A leucine set between two arginines is the most distinctive residue of this site on an exopolysaccharide biosynthesis protein from Morganellaceae. The site is mostly helical, with a proline and a tyrosine supplied by a loop, and the binder is a nanobody (VHH). Every complex described here is a computed model, and every binding outcome is a prediction, not a measurement.

Target sequence: MQSYIKYKLHKWARKGSWLSDLLDRMFLRNKKIAIVSDNCWGIRLYKNLNRPYNTPFIGLTIPPDDFLKIISNLEEYLNIELKISDFSNADKFPVAFLSGIRINFIHYKNEEDAIEKWNRRRLRLMSFLNENGIDSIIFKSCHVDSKDDVFVKKFKELDLKRKIFLEKDSIIIKRNGDFPDGLELYEIRLLYYFNFIKLFKYL

Starting nanobody: QVQLVESGGGLVQPRGSLRLSCAASGFTSETDLDSWYRQAPGKEREMVSTINRSGKFINYSDSVKGRFTISRDNAKNTVYLHMNSLKPEDTAVYYCNADSDSEDPWGQGTQVTVSS

Folding the sequences together gives this model.
């Protein structure tokens, strides 16, 4: 019963994503925006606002513990050039280890594509960081990949001003009970829109 | 739309100097980047140096640190690459680019040749 109701709300919110796109264009068009997510959650915002990507966290996933490490030391990791020697032999998509941080380039053609885009976009995020400070960057995680209560506690305790954690037990589920991927999770943001839009307050 | 015109290339002896210029039009944001890239024959295009619109953020590739200096003159909408202590391995076509995610084609670039 509860799963069926949540499924219907999820479906409704996806069909209404054009409304949240319109609201974003209204409220966010003049805002400074930089997103750091452990999956593909924020890609559509850049496209909806017709903005070039200013973050390397595009089209990829990062495992939970590695995500905590990289966002806790963001400037240090952004100063590291991604090189061909950082890549492992992987079957489906390029996988790199940036000073021990695993990065799954799930939407990239090959390692050269990932290197070019990561290195170009990390410099754009560094420029944003130098101009606006860490408190202007939005950090997002969610319950995908079996994140436990220890991870959630650590993420919420980070000294990062603008962060959101999208919880498994919210109204956010698929028909089959799986947690939505980052793109789907973004599409249903009507279900958490107030918490979403608050991330941009005073930017 | 950003329009980029590179100039200042030429033939120079080792340990010589050149100044490249990139004339740009249009402004978007103080966090936007202007970058110099280079491409030697048979090699992939590589980043050389980057500066943001305010000048607060500057980056150099390891191969040019200490020898090249990037700067900008916002009154002229121009980005400069001051190249000193030039080596034969600096021989390449040099390009500037104001929006690295743009699908706009690269310009013709400016040839720098350091005699060997």
């Amino acid at each position: 019963m509860q799963s069926y109701i949540k499924y219907k709300l999820h479906k409704w919110a996806r069909k209404g994503s054009w409304l949240s796109d319109l609201l974003d264009r209204m409220f966010l068009r003049n805002k400074k925006i930089a997103i750091v997510s452990d999956n593909c959650w924020g890609i559509r915002l850049y496209k909806n606002l017709n903005r070039p990507y200013n973050t390397p966290f595009i089209g990829l996933t990062i495992p939970p513990d590695d995500f905590l490490k990289i966002i806790s030391n963001l400037e240090e990791y952004l100063n590291i050039e991604l090189k061909i020697s950082d890549f492992s032999n992987a079957d489906k998509f390029p996988v790199a280890f940036l000073s021990g941080i695993r990065i799954n380039f799930i939407h990239y053609k090959n390692e050269e594509d990932a290197i070019e885009k990561w290195n170009r976009r990390r410099l754009r995020l560094m420029s944003f960081l130098n101009e606006n400070g860490i408190d202007s960057i939005i950090f997002k995680s969610c319950h995908v990949d079996s994140k436990d209560d220890v991870f959630v506690k650590k993420f919420k305790e980070l000294d990062l001003k603008r962060k959101i954690f999208l919880e498994k037990d919210s109204i956010i589920i698929k028909r089959n009970g799986d947690f939505p991927d980052g793109l789907e999770l973004y599409e249903i943001r009507l279900l958490y829109y107030f918490n979403f839009i608050k991330l941009f307050k005073y930017l | 739309q950003v329009q980029l015109v590179e100039s200042g290339g030429g033939l120079v002896q080792p340990r010589g100097s050149l100044r490249l210029s990139c004339a740009a039009s249009g402004f978007t944001s103080e966090t936007d980047l202007d970058s110099w890239y280079r491409q030697a024959p048979g090699k992939e295009r590589e980043m050389v140096s980057t500066i943001n619109r305010s000048g607060k953020f500057i980056n150099y590739s390891d191969s040019v640190k200490g020898r090249f200096t990037i700067s900008r003159d916002n009154a002229k909408n121009t980005v400069y690459l001051h190249m000193n202590s030039l080596k034969p391995e600096d021989t390449a076509v040099y390009y500037c680019n104001a929006d690295s995610d743009s699908e706009d084609p690269w310009g013709q670039g400016t040839q720098v040749t350091v005699s060997s």

Residues are numbered sequentially along each chain, not by an antibody scheme. The binder's CDR1 and CDR2 loops lie against the target stretch from Leu123 to Glu131, while CDR3 faces the target's Arg120, Arg121 and Tyr53. Each candidate is made from, and compared with, the reference: the best design so far, initially the starting nanobody. All mutations are in the binder.

Problem 1. Categorise the predicted effect of Leu33→Phe: affinity-enhancing, affinity-reducing or affinity-neutral.

Solution. Predicted to be affinity-reducing. Leu33, in CDR1, packs against the target's Leu123 and Arg124. With phenylalanine there, the model cannot place the binder reliably. Both side chains are hydrophobic, so the likely difficulty is shape: a rigid ring may not fit where a branched leucine does.

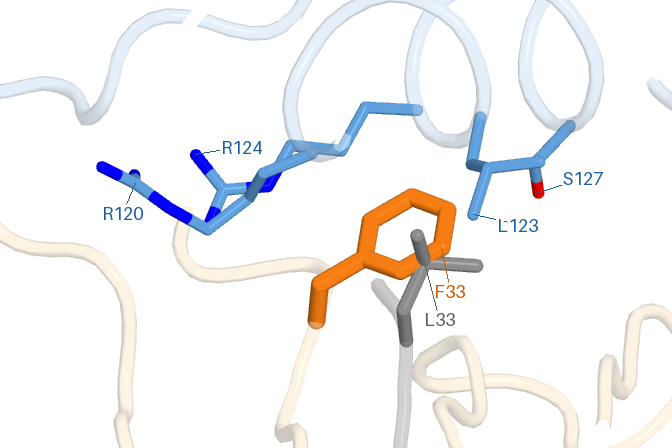
Leu33→Phe beside the target's Arg120, Leu123, Arg124 and Ser127, with the old side chain gray, the new one orange and target residues blue. These views use one predicted model apiece and draw its polar contacts as dashes; some don't hold up in repeat predictions, and the text doesn't count them.

Problem 2. Relative to the reference, is the candidate with Thr31→Trp and Ser54→Gly predicted to bind more tightly or more loosely?

Solution. More loosely, by prediction. Thr31, in CDR1, makes a backbone hydrogen bond to the target's Ser127 and rests against its Phe128 and Glu131. Ser54, in CDR2, hydrogen-bonds to the same glutamate. The candidate has no dependable binding position. Tryptophan could crowd the helix, and glycine has no hydroxyl to offer, but the two effects cannot be separated.

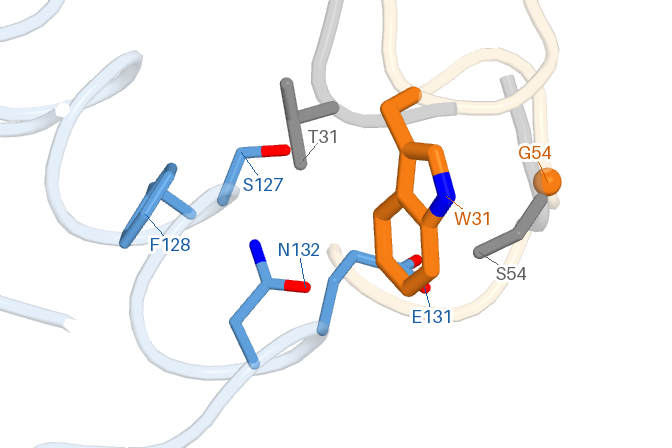
Thr31→Trp and Ser54→Gly laid onto the earlier design's pose, near the target's Ser127, Phe128 and Glu131.

Problem 3. Is the Asp101→Gly candidate expected to be a stronger or weaker binder than the reference?

Solution. It is expected to be weaker. Asp101, in CDR3, forms salt bridges with the target's Arg120 and Arg121. It also lies against the target's Tyr53 and hydrogen-bonds to that residue's backbone. Glycine removes the carboxylate and makes the loop more flexible, and the modelled complex becomes uncertain. A negative charge facing these arginines appears valuable.

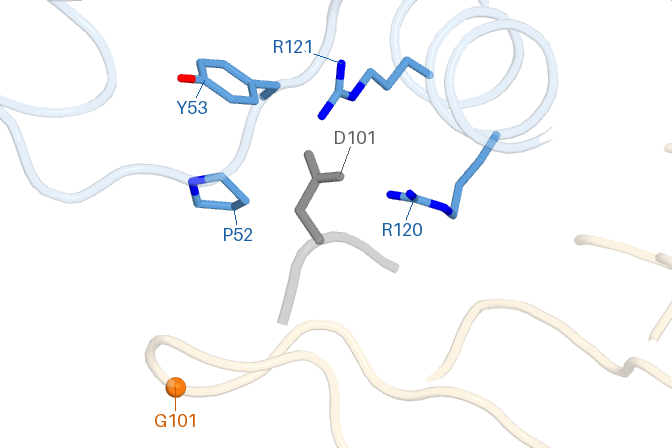
Asp101→Gly laid onto the earlier design's pose, near the target's Pro52, Tyr53, Arg120 and Arg121.

Problem 4. Is the Phe57→Met candidate predicted to be the better binder here?

Solution. No, it is predicted to be worse. Phe57, in CDR2, covers the target's Leu123, Met126 and Ser127, a largely nonpolar patch of helix. The methionine version yields no trustworthy arrangement. Methionine is hydrophobic too, but its slim, flexible chain may cover the patch less well than a flat ring.

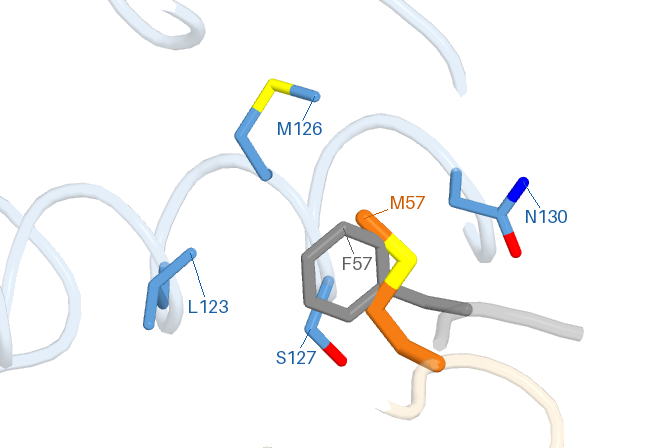
Phe57→Met beside the target's Leu123, Met126, Ser127 and Asn130.

Problem 5. Predict the consequence of Leu33→Phe together with Asp101→Gln for target engagement.

Solution. Engagement is predicted to weaken. The mutations affect both the packing on the target's Leu123 and Arg124 and the salt bridges to its Arg120 and Arg121, and the binder's placement is left in doubt. Glutamine can hydrogen-bond but has no charge. Since Leu33→Phe is already unfavorable alone, glutamine's own effect remains unknown.

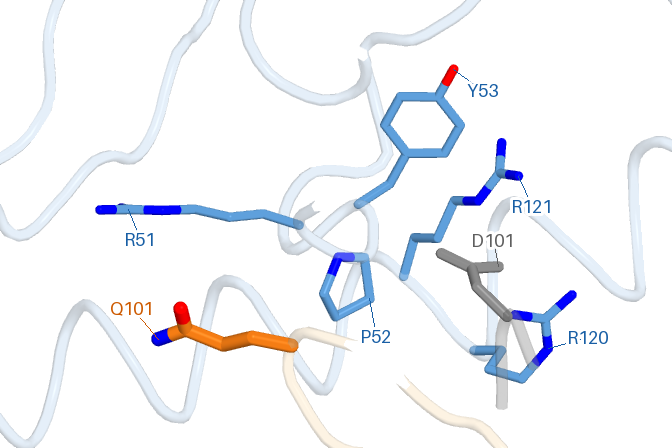
Asp101→Gln laid onto the earlier design's pose, near the target's Pro52, Tyr53, Arg120 and Arg121.

Problem 6. Is Phe57→Ile predicted to enhance affinity, reduce it or leave it unchanged?

Solution. It is predicted to reduce affinity. The ring lying over the target's Leu123, Met126 and Ser127 gives way to a shorter side chain that branches near the backbone, and no convincing complex emerges. Together with the methionine result, this suggests that hydrophobicity alone is not enough at position 57.

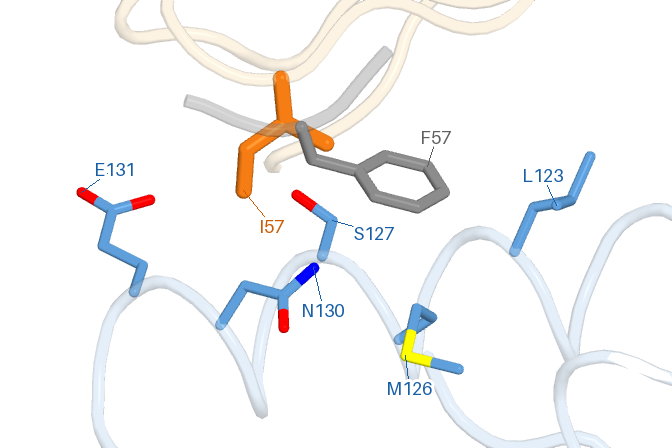
Phe57→Ile beside the target's Leu123, Met126, Ser127 and Asn130.

Problem 7. Should the Glu30→Gly candidate be a tighter or looser binder than the reference?

Solution. Looser, according to the model. Glu30, in CDR1, sits close to the target's Glu131, where the like charges should repel. Glycine removes that charge, yet the binder finds no settled position. The contacts do not explain this, although glycine might make the loop too flexible.

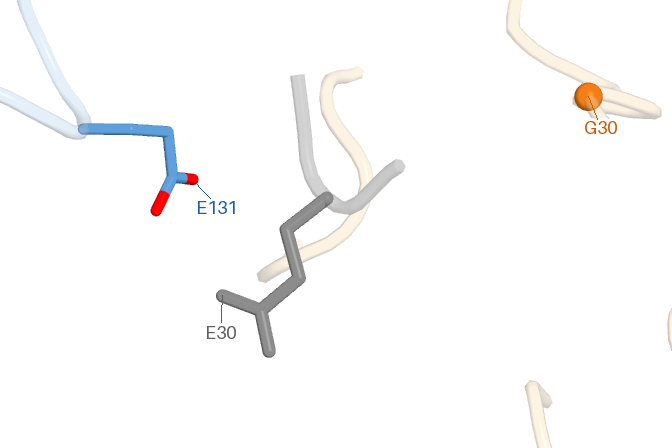
Glu30→Gly laid onto the earlier design's pose, near the target's Glu131.

Problem 8. Is the candidate with Phe57→Tyr and Ser100→Gly predicted to bind more strongly or more weakly?

Solution. More weakly, in the prediction. Tyrosine adds a polar hydroxyl to the ring that covers the target's Leu123 and Met126. Ser100, in CDR3, hydrogen-bonds through its backbone to the target's Arg120, a bond that glycine could keep in principle, though in a floppier loop. The candidate's docking is unreliable, and either mutation could be responsible.

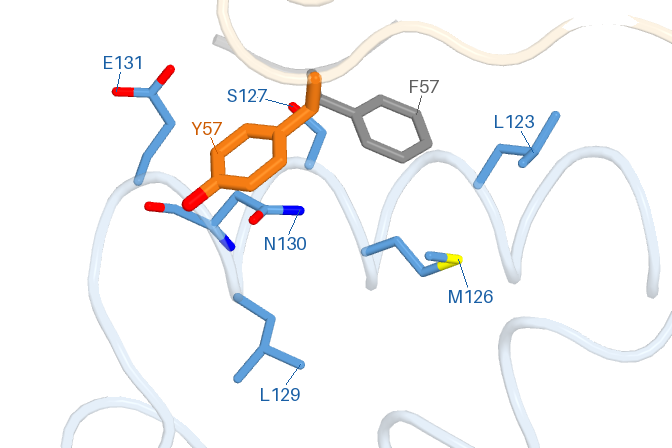
Phe57→Tyr laid onto the earlier design's pose, near the target's Leu123, Met126, Ser127 and Asn130.

Problem 9. Is the candidate with Glu30→Ser and Ser100→Arg predicted to be the better binder here?

Solution. Yes, it is predicted to be better. In place of a glutamate near the target's Glu131, Ser30 rests against the target's Pro52. Arg100 only grazes the target's Arg120 and Arg124, without the backbone hydrogen bond that Ser100 makes, and the binder's Asp101 stops packing on the target's Tyr53.

Serine may relieve the repulsion without loosening the loop as glycine could. Arginine is a surprising partner for a positively charged patch, and its faint contacts explain little. Neither mutation is tested alone, so the credit is shared. Both are carried forward in the new reference.

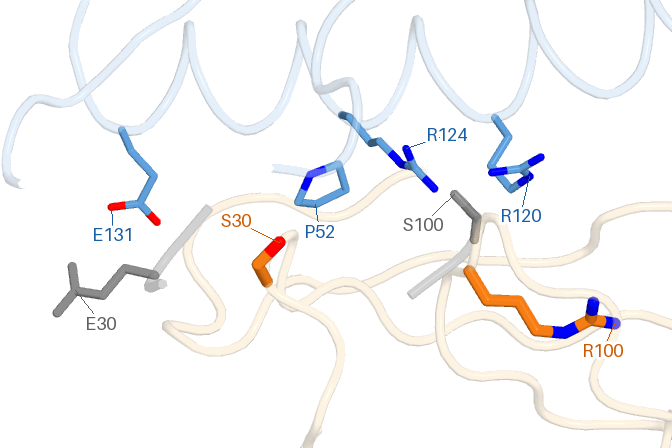
Glu30→Ser and Ser100→Arg with the target's Pro52, Arg120, Arg124 and Glu131.

Problem 10. Predict how Thr31→Arg together with Asp101→Thr affects target engagement.

Solution. Much weaker engagement is predicted. In the current reference, Thr31 lies against the target's Pro52 and Arg124, while Asp101 forms salt bridges with its Arg120, Arg121 and Arg124. The candidate cannot be positioned with any assurance. It adds a positive charge and removes a negative one beside the same arginine cluster, a plausible cause, though neither mutation is isolated.

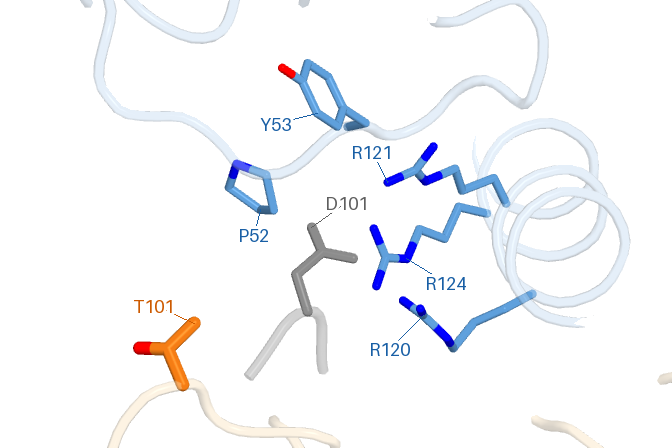
Asp101→Thr laid onto the earlier design's pose, near the target's Tyr53, Arg120, Arg121 and Arg124.

Problem 11. Categorise the expected effect of Asn59→Phe on affinity: enhancing, reducing or neutral.

Solution. Expected to be affinity-enhancing. Asn59, in CDR2, sets a polar amide against the target's Leu123. Phe59 contacts the same leucine with a broad nonpolar face, probably a better chemical match. The binder's Phe57 loses its contact with that leucine in this model, but the net result is favorable. Phe59 joins the reference.

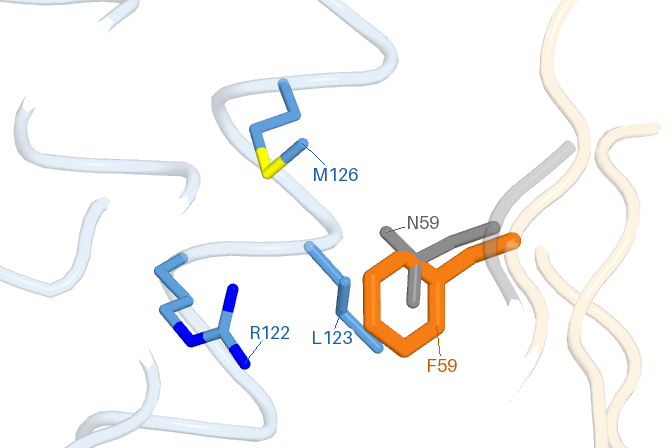
Asn59→Phe beside the target's Arg122, Leu123 and Met126.

Problem 12. Relative to the reference, is the Lys56→Tyr candidate modelled as a tighter or looser binder?

Solution. It is modelled as far looser. Lys56, in CDR2, lies along the target's Glu131 and forms a salt bridge with it. With tyrosine, the model offers no credible docking. A stiff, neutral ring probably cannot stand in for a flexible, positively charged chain beside this glutamate.

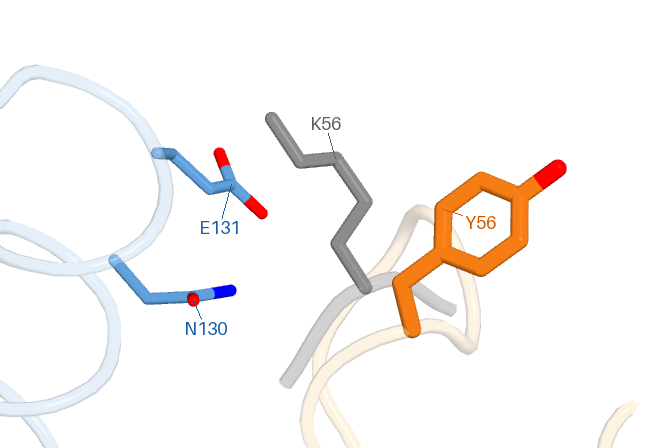
Lys56→Tyr beside the target's Asn130 and Glu131.

Problem 13. Is the candidate with Leu33→Phe and Asp101→Gly a stronger or weaker binder, by prediction, than the reference?

Solution. Far weaker, by prediction. Leu33 still packs on the target's Leu123 and Arg124. Asp101 here pairs with the target's Arg120 and Arg124 and hydrogen-bonds to the backbone of its Tyr53. Replacing both leaves the binder's position unresolved. Each mutation is unfavorable alone in the starting design, and the gains made since do not rescue the pair.

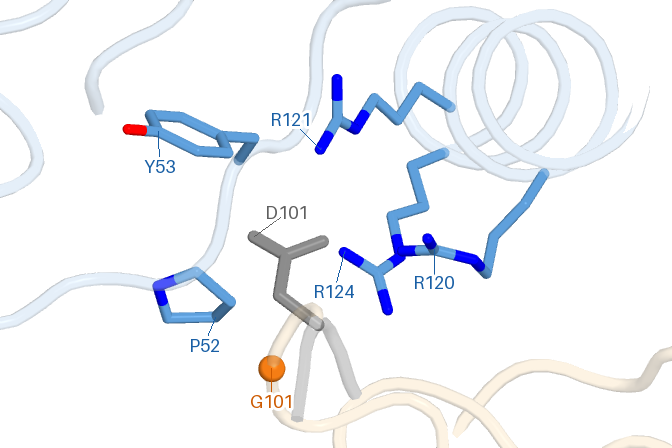
Asp101→Gly near the target's Pro52, Tyr53, Arg120, Arg121 and Arg124.

Problem 14. Is the Asp104→Thr candidate predicted to be the better binder here?

Solution. No, it is predicted to be comparable. Position 104 is in CDR3, but neither aspartate nor threonine makes a lasting contact with the target. Unlike the charge at 101, this one has no steady partner, which may be why it is dispensable. The reference keeps Asp104.

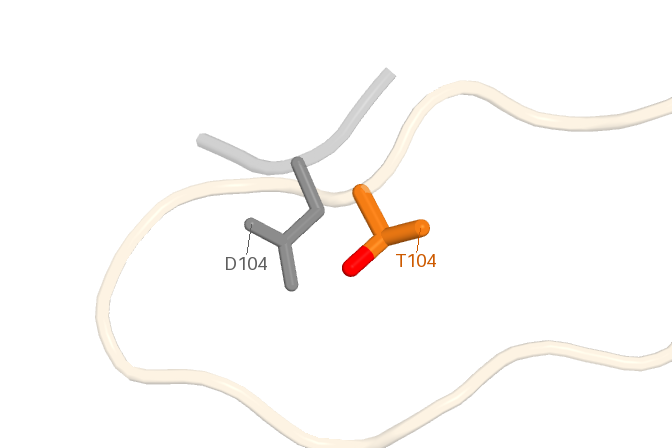
Asp104→Thr, with no target residue close enough to be drawn.

Problem 15. Predict the consequence of Asp34→Met for target engagement.

Solution. Stronger engagement is predicted. Position 34, in CDR1, has no persistent target contact before or after, so contacts do not account for the gain. In many nanobodies this position points into the core, where methionine suits better than a charged aspartate, so it may steady the loop that carries Leu33. Met34 is carried into the reference.

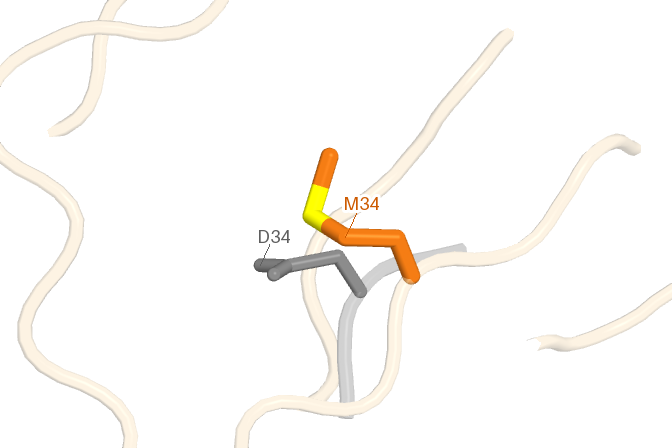
Asp34→Met, with no target residue close enough to be drawn.

Problem 16. Is Lys56→Ser predicted to be affinity-enhancing, affinity-reducing or affinity-neutral?

Solution. Predicted to be strongly affinity-reducing. In this reference, Lys56 packs against the target's Glu131 without a steady salt bridge. Ser56 makes a hydrogen bond to that glutamate instead. Elsewhere, the binder's Met47 gains contact with the target's Leu123, while its Thr31 loses contact with the target's Arg124, hinting at a shifted binder. Since tyrosine also fares badly, lysine's combination of reach and positive charge seems to matter more than a new hydrogen bond.

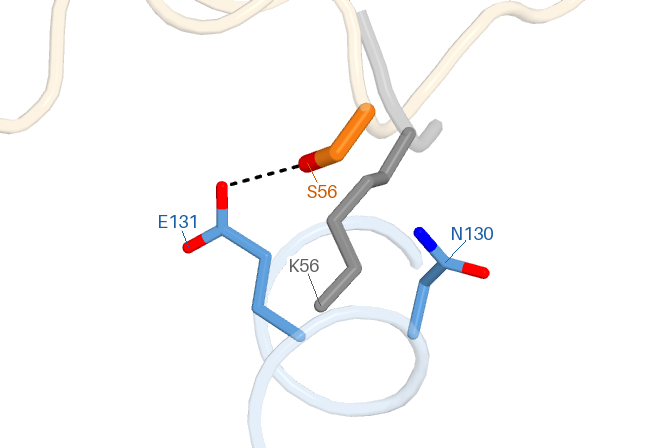
Lys56→Ser beside the target's Asn130 and Glu131.

The best design overall is the candidate from Problem 15, which carries Glu30→Ser, Asp34→Met, Asn59→Phe and Ser100→Arg. It is predicted to bind far better than the starting nanobody, although confidence in its modelled interface is only moderate.

Final nanobody: QVQLVESGGGLVQPRGSLRLSCAASGFTSSTDLMSWYRQAPGKEREMVSTINRSGKFIFYSDSVKGRFTISRDNAKNTVYLHMNSLKPEDTAVYYCNADRDSEDPWGQGTQVTVSS

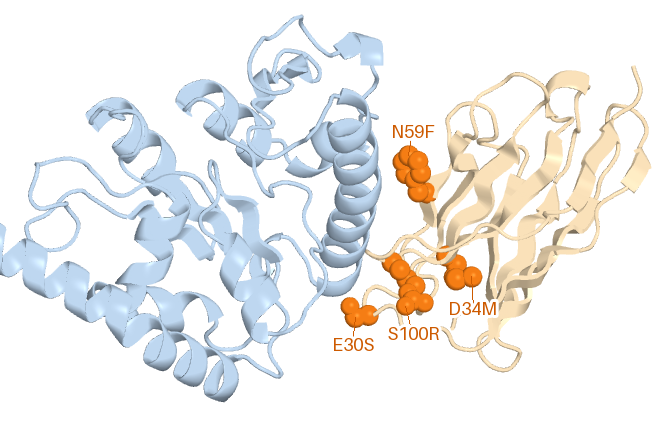
The whole final complex, with the target pale blue, the binder pale orange and the side chains that differ from the start shown as orange spheres.

The predictions favor a binder that covers the target's Leu123 with nonpolar side chains: leucine at 33 and phenylalanines at 57 and 59. In the final model all of them touch that leucine, and the rings also reach the target's Met126. Shape seems to count, since phenylalanine at 33 and methionine or isoleucine at 57 fare worse.

On one side of this patch, the target's Arg120 and Arg124 favor acidic partners. The binder's Asp101 pairs with both, and its Asp99, never mutated here, pairs with Arg124. On the other side, the target's Glu131 favors the long, basic Lys56 and takes hydrogen bonds from the binder's Asn52 and Ser54. Small polar side chains at 30 and 31 rest on the target's Pro52. Met34 is favored without steady target contact, while Arg100 has support only in combination with Ser30.

The predictions advise against removing the charge at 56 or 101, against glycine at 30 and, less certainly because they appear only in paired mutations, against large side chains at 31.